Fitting a minibinder to the strands of a Burkholderia repeat protein

A lone histidine sits in a loop at one end of a site otherwise made mostly of small, polar and aliphatic residues. The site belongs to a hemagglutinin repeat-containing protein from Burkholderia, shown here as what may be a single domain, and the binder is a 65-residue minibinder. Nobody has measured binding here: every structure and effect comes from computational prediction.

Target sequence: DVNLNAVRQSSQDAVKWDARNHAEHSASIDTGTQIATGGNLAIVAGHDVNATAAYANAQGAIGVSAGHDVNLNAGEQSASANDEHYHKENGFLSSKSTHTIDSSSYTNAVGTTLSGNSVAVQAGNDLTAKAATIAATNDVSLSAGHDLTVTAGDTASSEYHYKDVKKSGLGSAGAGISYGTNQTIDT

Starting binder: EARLLATERVRPGRGNLYSARVPTPDGRLLRVRWRLARPTREFVVSVHLLPSGRYAVELEARRRQ

A model of the two together, with the target as the first chain:
Amino acid sequence: DVNLNAVRQSSQDAVKWDARNHAEHSASIDTGTQIATGGNLAIVAGHDVNATAAYANAQGAIGVSAGHDVNLNAGEQSASANDEHYHKENGFLSSKSTHTIDSSSYTNAVGTTLSGNSVAVQAGNDLTAKAATIAATNDVSLSAGHDLTVTAGDTASSEYHYKDVKKSGLGSAGAGISYGTNQTIDT
Amino acid sequence: EARLLATERVRPGRGNLYSARVPTPDGRLLRVRWRLARPTREFVVSVHLLPSGRYAVELEARRRQ
Repeated sequence: DVNLNAVRQSSQDAVKWDARNHAEHSASIDTGTQIATGGNLAIVAGHDVNATAAYANAQGAIGVSAGHDVNLNAGEQSASANDEHYHKENGFLSSKSTHTIDSSSYTNAVGTTLSGNSVAVQAGNDLTAKAATIAATNDVSLSAGHDLTVTAGDTASSEYHYKDVKKSGLGSAGAGISYGTNQTIDT
Repeated sequence: EARLLATERVRPGRGNLYSARVPTPDGRLLRVRWRLARPTREFVVSVHLLPSGRYAVELEARRRQ
């Protein structure tokens, strides 16, 4: 087998002032094998070729050949953020509070890239490509003895936004002084 | 910033071969071919021009739009 594996690199940070004032962020990316050549590139395995998030760039032809399976797998790139803030301002006979929660996350596929003047991929059995980019100047040729499966990379994202604004205080209108509390909640 | 050049629906031909020819801006034909033992569906081929000057080829089985 020929295995071009990925390495996951990540970072996280968090800041907390109190229970309702804090922020958390994370990020992660899979990084695979990177090959650059001014000539041709040949990847040949008797059994399987497995590549995750690999990047190959050749001036000439790229050939990938496996006696059995070629699997061009996707790595992952993701990030998330969670921010909660609460603030209350008090004045004489008045108050206003704002409470927000903002959360987001995303995940994208990091596909394998084969970029050359021509690109040929040949599998004796199955050729599976997820989120792969095959770029060529001239010809692209893919061959599988049994199945050819091509799928888009998975993407997912989510967002949650909460905003609660409360206002209280004395006001004046016409012939009198009024007092009221207002609350607006957005999600 | 990739730029879309073409989108084509491709059915299998003789010998279980799928083939698409996409004209390039410089007057050539980009040839895209693929083969599998038992072709059972149509594919959509999308070709984008990359900033590098190369053409990215995407294949999708059974595509809407």

The binder's third strand pairs, backbone to backbone, with the target stretch from N138 to that histidine, H146. Its fifth strand pairs with target I134 and A136. Each mutant alters the incumbent, the best binder so far.

Binder L36, on the third strand, rests against target L148, while S52 sits in a loop without lasting contact. If L36->S and S52->N are made, does binding suffer?

Result: No, predicted binding improves greatly, and this mutant becomes the incumbent. S36 stays against target L148 and hydrogen-bonds to the backbones of H146 and L148, while N52 only grazes target S115. Binder R38 gains a backbone bond to target H146 and a salt bridge to D147. A small hydroxyl may suit this exposed backbone better than leucine does, though the two changes are not tested separately.

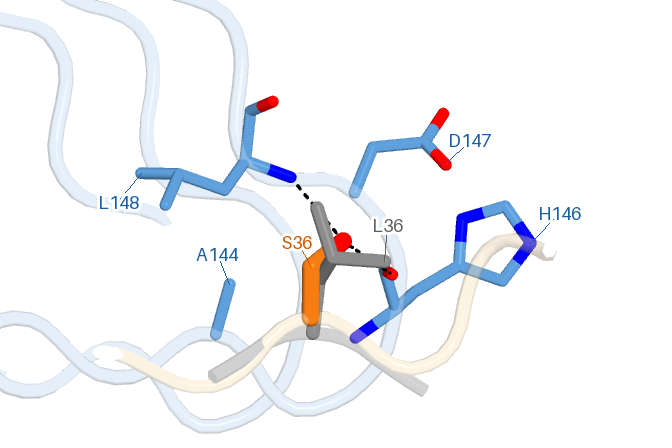
L36->S beside target A144, H146, D147 and L148, with the old side chain gray, the new one orange and target residues blue. Dashes in these pictures mark polar contacts in a single prediction; only those that persist from model to model count as bonds in the text.

Binder loop residues E42 and R62 have no lasting contact with the target. Do E42->D and R62->L make the binder stick better?

Result: Yes, modelled binding improves, and both changes are carried forward. Neither new residue engages the target. Binder R54 gains a hydrogen bond to the backbone of target G116 and R38 loses its backbone bond to H146, which offers no clear explanation.

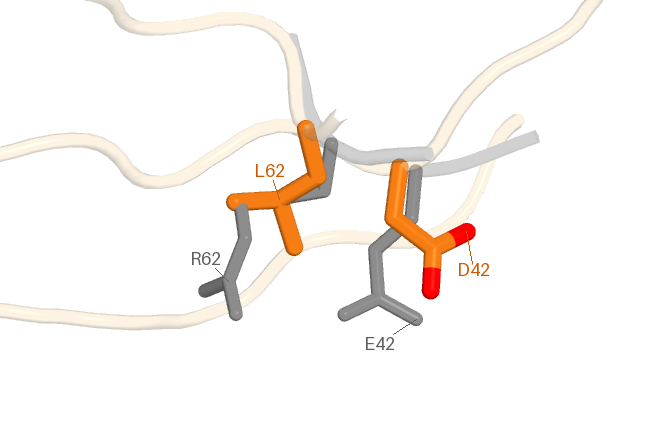
E42->D and R62->L, with no target residue close enough to draw.

Binder L30 leans on target N138, and Y55 lies against T137 while pairing with the backbone of A136. Is there any benefit from L30->V and Y55->F?

Result: None, the pair is a large predicted liability. V30 only brushes target T137 and N138, and F55 keeps the backbone bond but leaves T137. Binder R28 and R54 lose hydrogen bonds to target N138 and G116, respectively. A shorter side chain and a missing hydroxyl probably leave this target loop poorly covered.

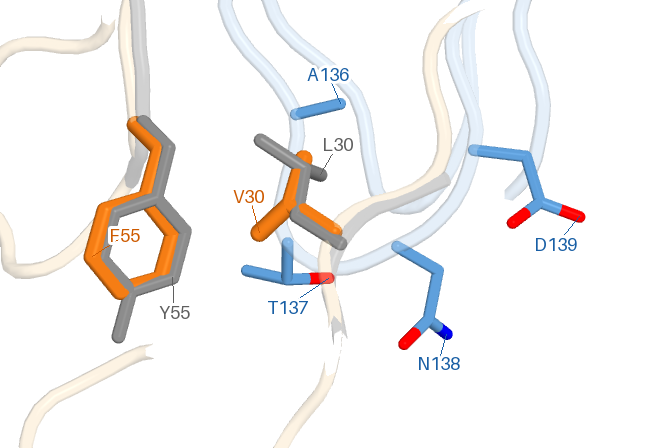
L30->V and Y55->F near target A136, T137, N138 and D139.

Binder A37, in a loop, nestles against target H146 and bonds to its backbone. R54, on the fifth strand, hydrogen-bonds to target N57, A58, S115 and G116. Do A37->H and R54->S make the association less stable?

Result: Yes, it is predicted to be far less stable. The mutant cannot be placed reliably on the target, so its contacts are unknown. Serine presumably cannot span arginine's partners, and histidine may crowd the loop.

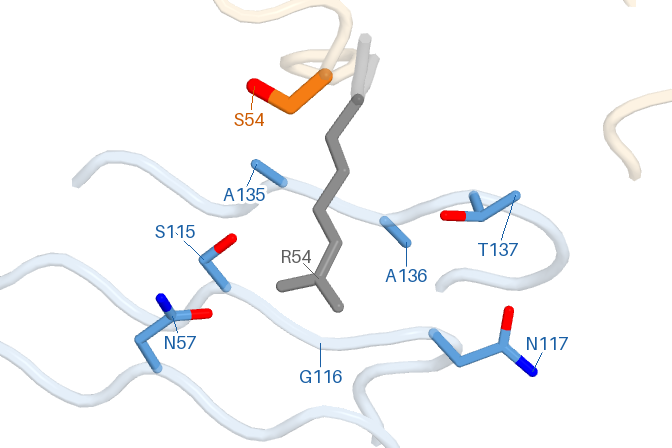
R54->S, laid onto the earlier design's pose, near target N57, S115, G116 and A136.

With binder A37 against target H146 and Y55 against T137, in what direction, if any, do A37->I and Y55->V move binding?

Result: Sharply downward in the prediction, again with no trustworthy placement. Isoleucine adds branched bulk beside the histidine and valine removes a broad ring, and either could be responsible.

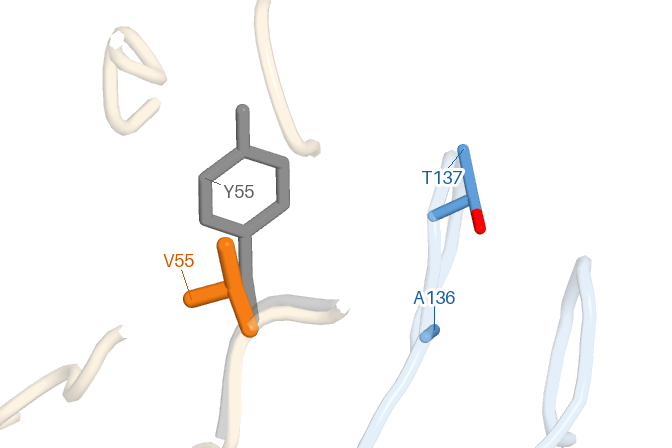
Y55->V near target A136 and T137.

In the incumbent, binder R35 holds target L142 through its backbone alone. Which way does affinity move with R35->Q?

Result: Nowhere, computed affinity stays about level and the incumbent stands. Q35 pairs with the backbones of target L142 and A144. Glutamine can make those bonds as well as arginine can, so the charge seems dispensable.

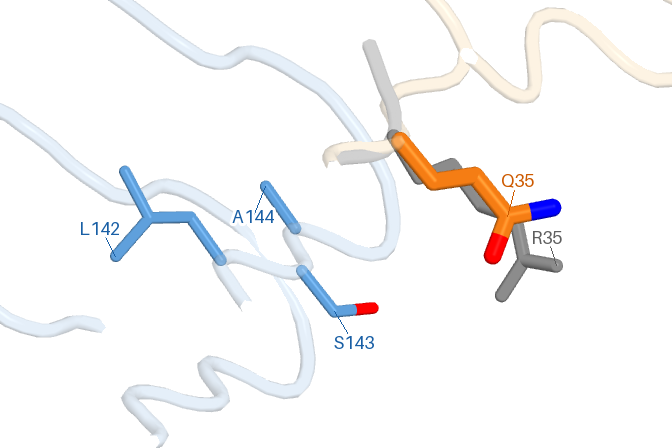
R35->Q beside target L142, S143 and A144.

Binder L29 skims target N138, and L59, on the fifth strand, lightly meets L142, L148 and V150. If L29->A and L59->E are made, does binding suffer?

Result: Yes, predicted binding suffers badly. A29 still skims target N138, but E59 grazes only V150. Binder V32 comes off target V140, although L30, R33 and R35 pick up contacts along the strand. A carboxylate beside a greasy patch is a likely cost, and the smaller residue at 29 may add to it.

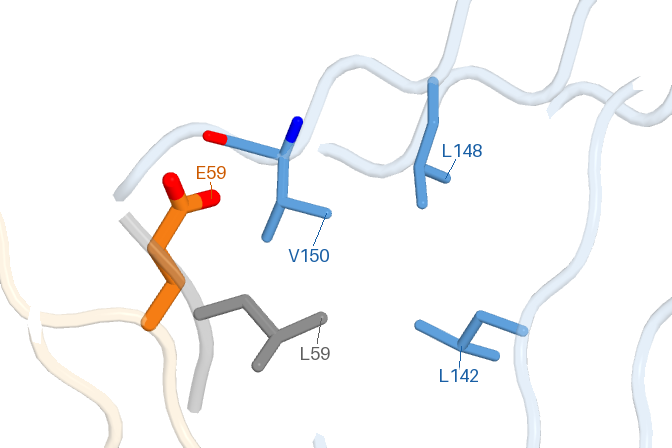
L59->E near target L142, L148 and V150.

Binder V57 pairs with the backbone of target I134 and presses its side chain against V140, while A37 adjoins H146. Do A37->L and V57->T make the binder stick better?

Result: No, modelled binding is much worse. L37 keeps its backbone bond to target H146, but its side chain lies against G145 instead. T57 keeps its backbone bond and loses target V140, and binder R31 unpairs from N138. Threonine's hydroxyl may be unwelcome against valine, and leucine may be too large for the loop.

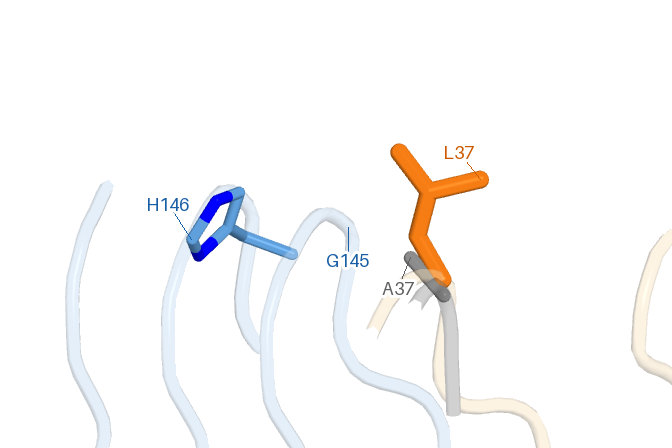
A37->L beside target G145 and H146.

Binder R28 hydrogen-bonds to target T137 and N138, and R33 pairs with the backbones of V140 and L142. Is there any benefit from R28->K and R33->Y?

Result: No predicted benefit and no harm, so neither is kept. K28 loses its hold on the target, while Y33 preserves the strand pairing. The bonds from R28 look expendable, and position 33 seems to work mainly through its backbone.

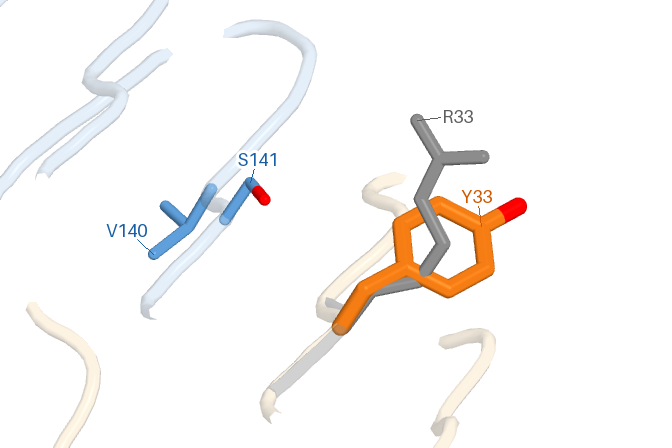
R33->Y beside target V140 and S141.

Binder R54 reaches target N57, A58, S115 and G116, while A56 lightly meets T133 through A135. Do R54->K and A56->N make the association less stable?

Result: Yes, far less stable in the model. K54 still bonds to target N57 and S115 but loses the backbone bonds to A58, S115 and G116. N56 remains a light contact, and binder R31 unpairs from target N138. Lysine keeps the charge, so arginine's broad, hydrogen-bonding tip may be what matters, though N56 could share the blame.

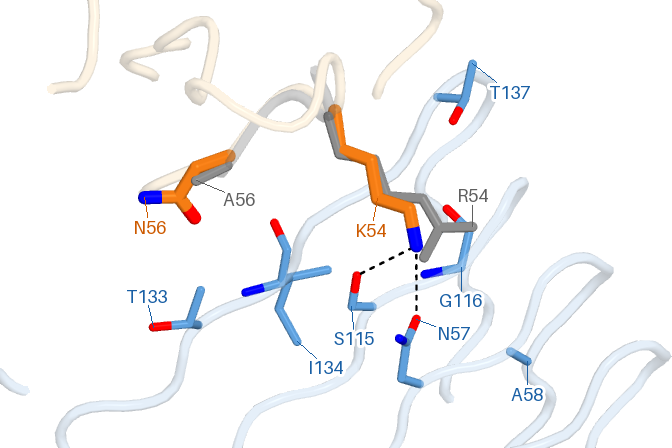
R54->K and A56->N near target N57, A58, S115, G116, T133 and I134.

Binder G15 lies in a loop clear of the target. In what direction, if any, does G15->D move binding?

Result: Predicted binding stays put, and the glycine stays too. D15 finds no partner. Binder R38 regains its backbone bond to target H146, apparently to little effect.

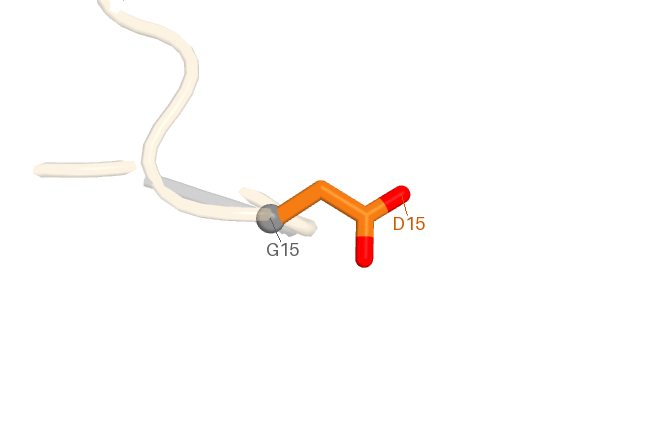
G15->D, with no target residue within drawing range.

Binder L29 skims target N138, and L30 rests more firmly on it. Which way does affinity move with L29->P and L30->I?

Result: Downward, by a clear predicted margin. I30 retains target N138, but P29 makes no lasting contact, and binder R28 and R31 lose their bonds to the backbones of target T137 and N138. Proline lacks a backbone NH and may distort this end of the strand, though its effect is not isolated.

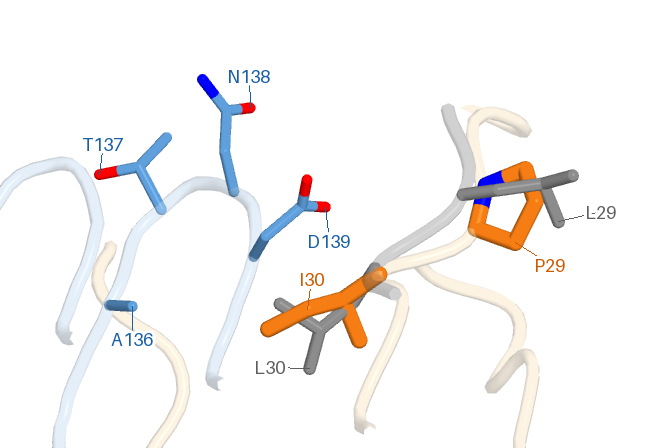
L29->P and L30->I near target A136, T137, N138 and D139.

The incumbent's L29 has only that glancing contact with target N138. If L29->F is made alone, does binding suffer?

Result: No, computed binding improves, and this mutant takes over as the incumbent. F29 also just skims target N138. Binder R38 regains its backbone bond to target H146, and R28 loses its bond to T137. These shifts do not explain the gain, but the ring might steady the binder's own strand.

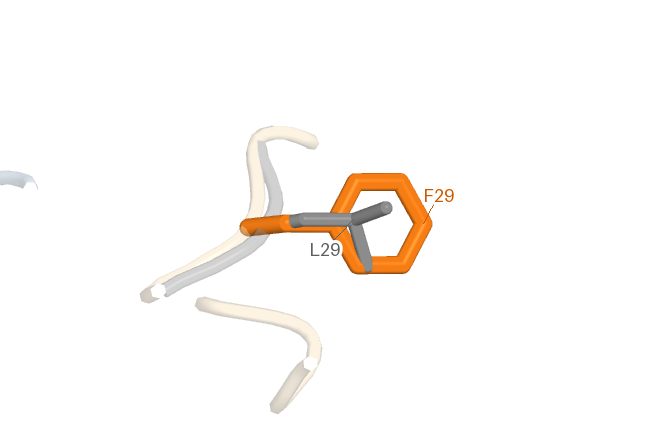
L29->F, with no target residue near enough to show.

Binder L30 now rests on target A136 as well as N138, and R54 keeps its network around N57 and S115. Do L30->P and R54->Q make the binder stick better?

Result: No, predicted binding is far worse. P30 leaves target A136, and Q54 bonds to S115 and G116 but not N57 or A58. Binder R31 loses its pairing with target N138 and its salt bridge to D139, and new bonds from R31 and Y55 do not compensate. Both glutamine's shorter reach and proline's rigid backbone are plausible causes.

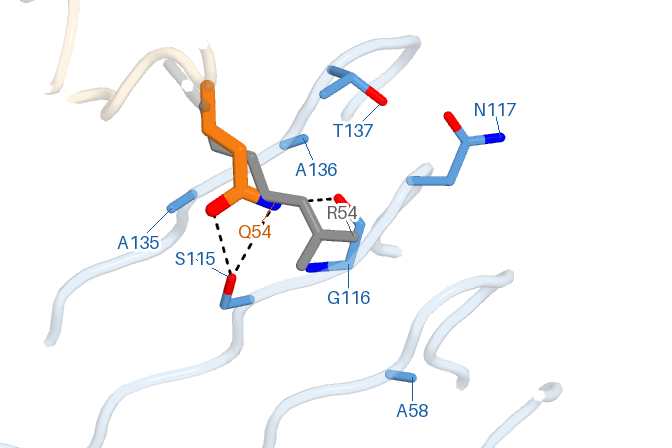
R54->Q near target A58, S115, G116, A135, A136 and T137.

Binder G15 remains clear of the target in this incumbent. Is there any benefit from G15->D now?

Result: No benefit and no harm are predicted, so it is left out. D15 again stays out of contact, while binder R33 gains a salt bridge to target D139 and R54 rests less against S115.

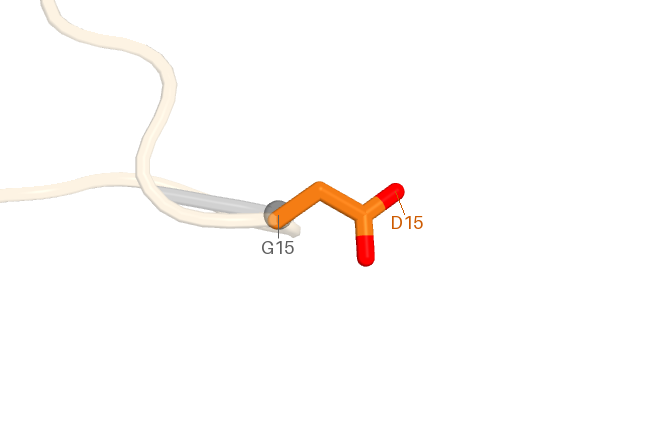
G15->D in the newer incumbent, with no target residue close enough to draw.

Binder L49, on the fourth strand, has no lasting target contact. Does L49->E make the association less stable?

Result: No, modelled stability is about the same, and the incumbent stands. E49 also stays off the target, which probably explains why a charge is tolerated.

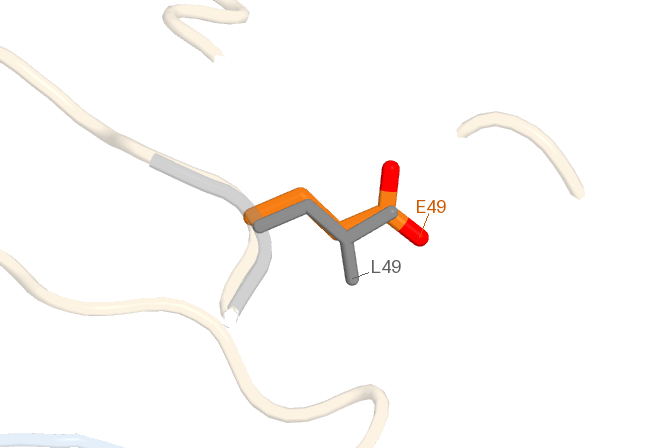
L49->E, with no target residue within drawing range.

Binder T7 and E8, on the first strand, are also off the interface. In what direction, if any, do T7->R and E8->R move binding?

Result: Neither way in the prediction, and the changes are not kept. Neither arginine engages the target, and binder R54 eases off target S115. The added positive charge seems to have nothing to act on.

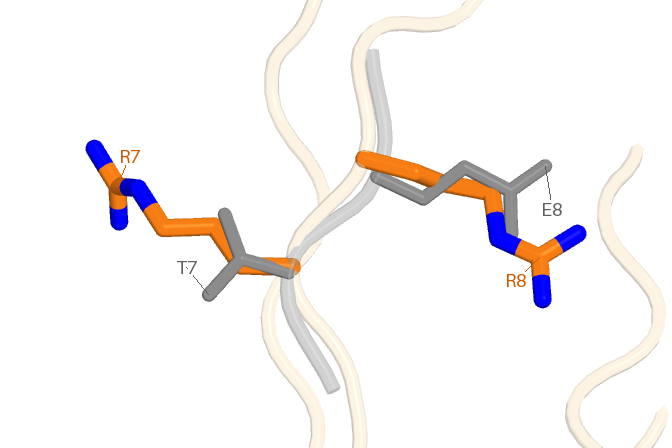
T7->R and E8->R, with no target residue near enough to show.

The best design overall carries L29->F, L36->S, E42->D, S52->N and R62->L. It has a confidently modelled interface and is predicted to bind far better than the start.

Final binder: EARLLATERVRPGRGNLYSARVPTPDGRFLRVRWRSARPTRDFVVSVHLLPNGRYAVELEALRRQ

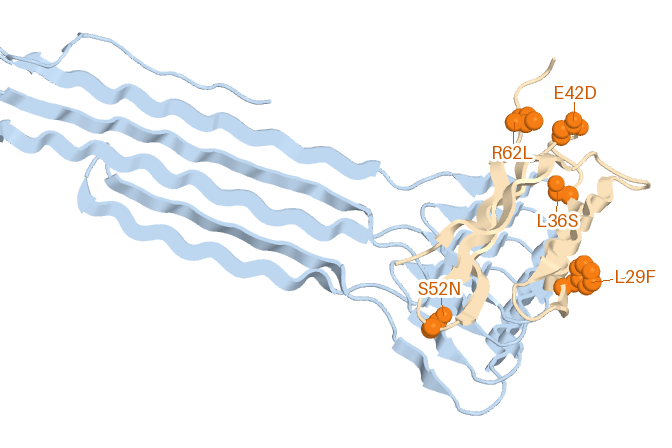
The final complex, with the target pale blue, the binder pale orange and side chains that differ from the start as orange spheres.

The predictions favor a binder that pairs strands with this target. Binder positions 31, 33, 35, 37 and 38 follow the target backbone from N138 to L148, while 55 and 57 hold A136 and I134. Side chains at 33 and 35 have some freedom, and the favored design has arginines at 31 and 38 to meet target D139 and D147.

Near target H146, the predictions favor small binder residues, serine at 36 and alanine at 37. They favor arginine at 54 for target N57, A58, S115 and G116, and leucine at 30 and tyrosine at 55 around A136 to N138. Nonpolar W34, V57 and L59 suit the target's greasy V140, L142 and L148, and phenylalanine is preferred to leucine at 29.

They argue against replacing binder R54, adding bulk at 37, placing proline at 29 or 30, and putting polar groups at 57 or 59. Each of those warnings comes from mutants with paired changes, so the blame on any single position remains an inference.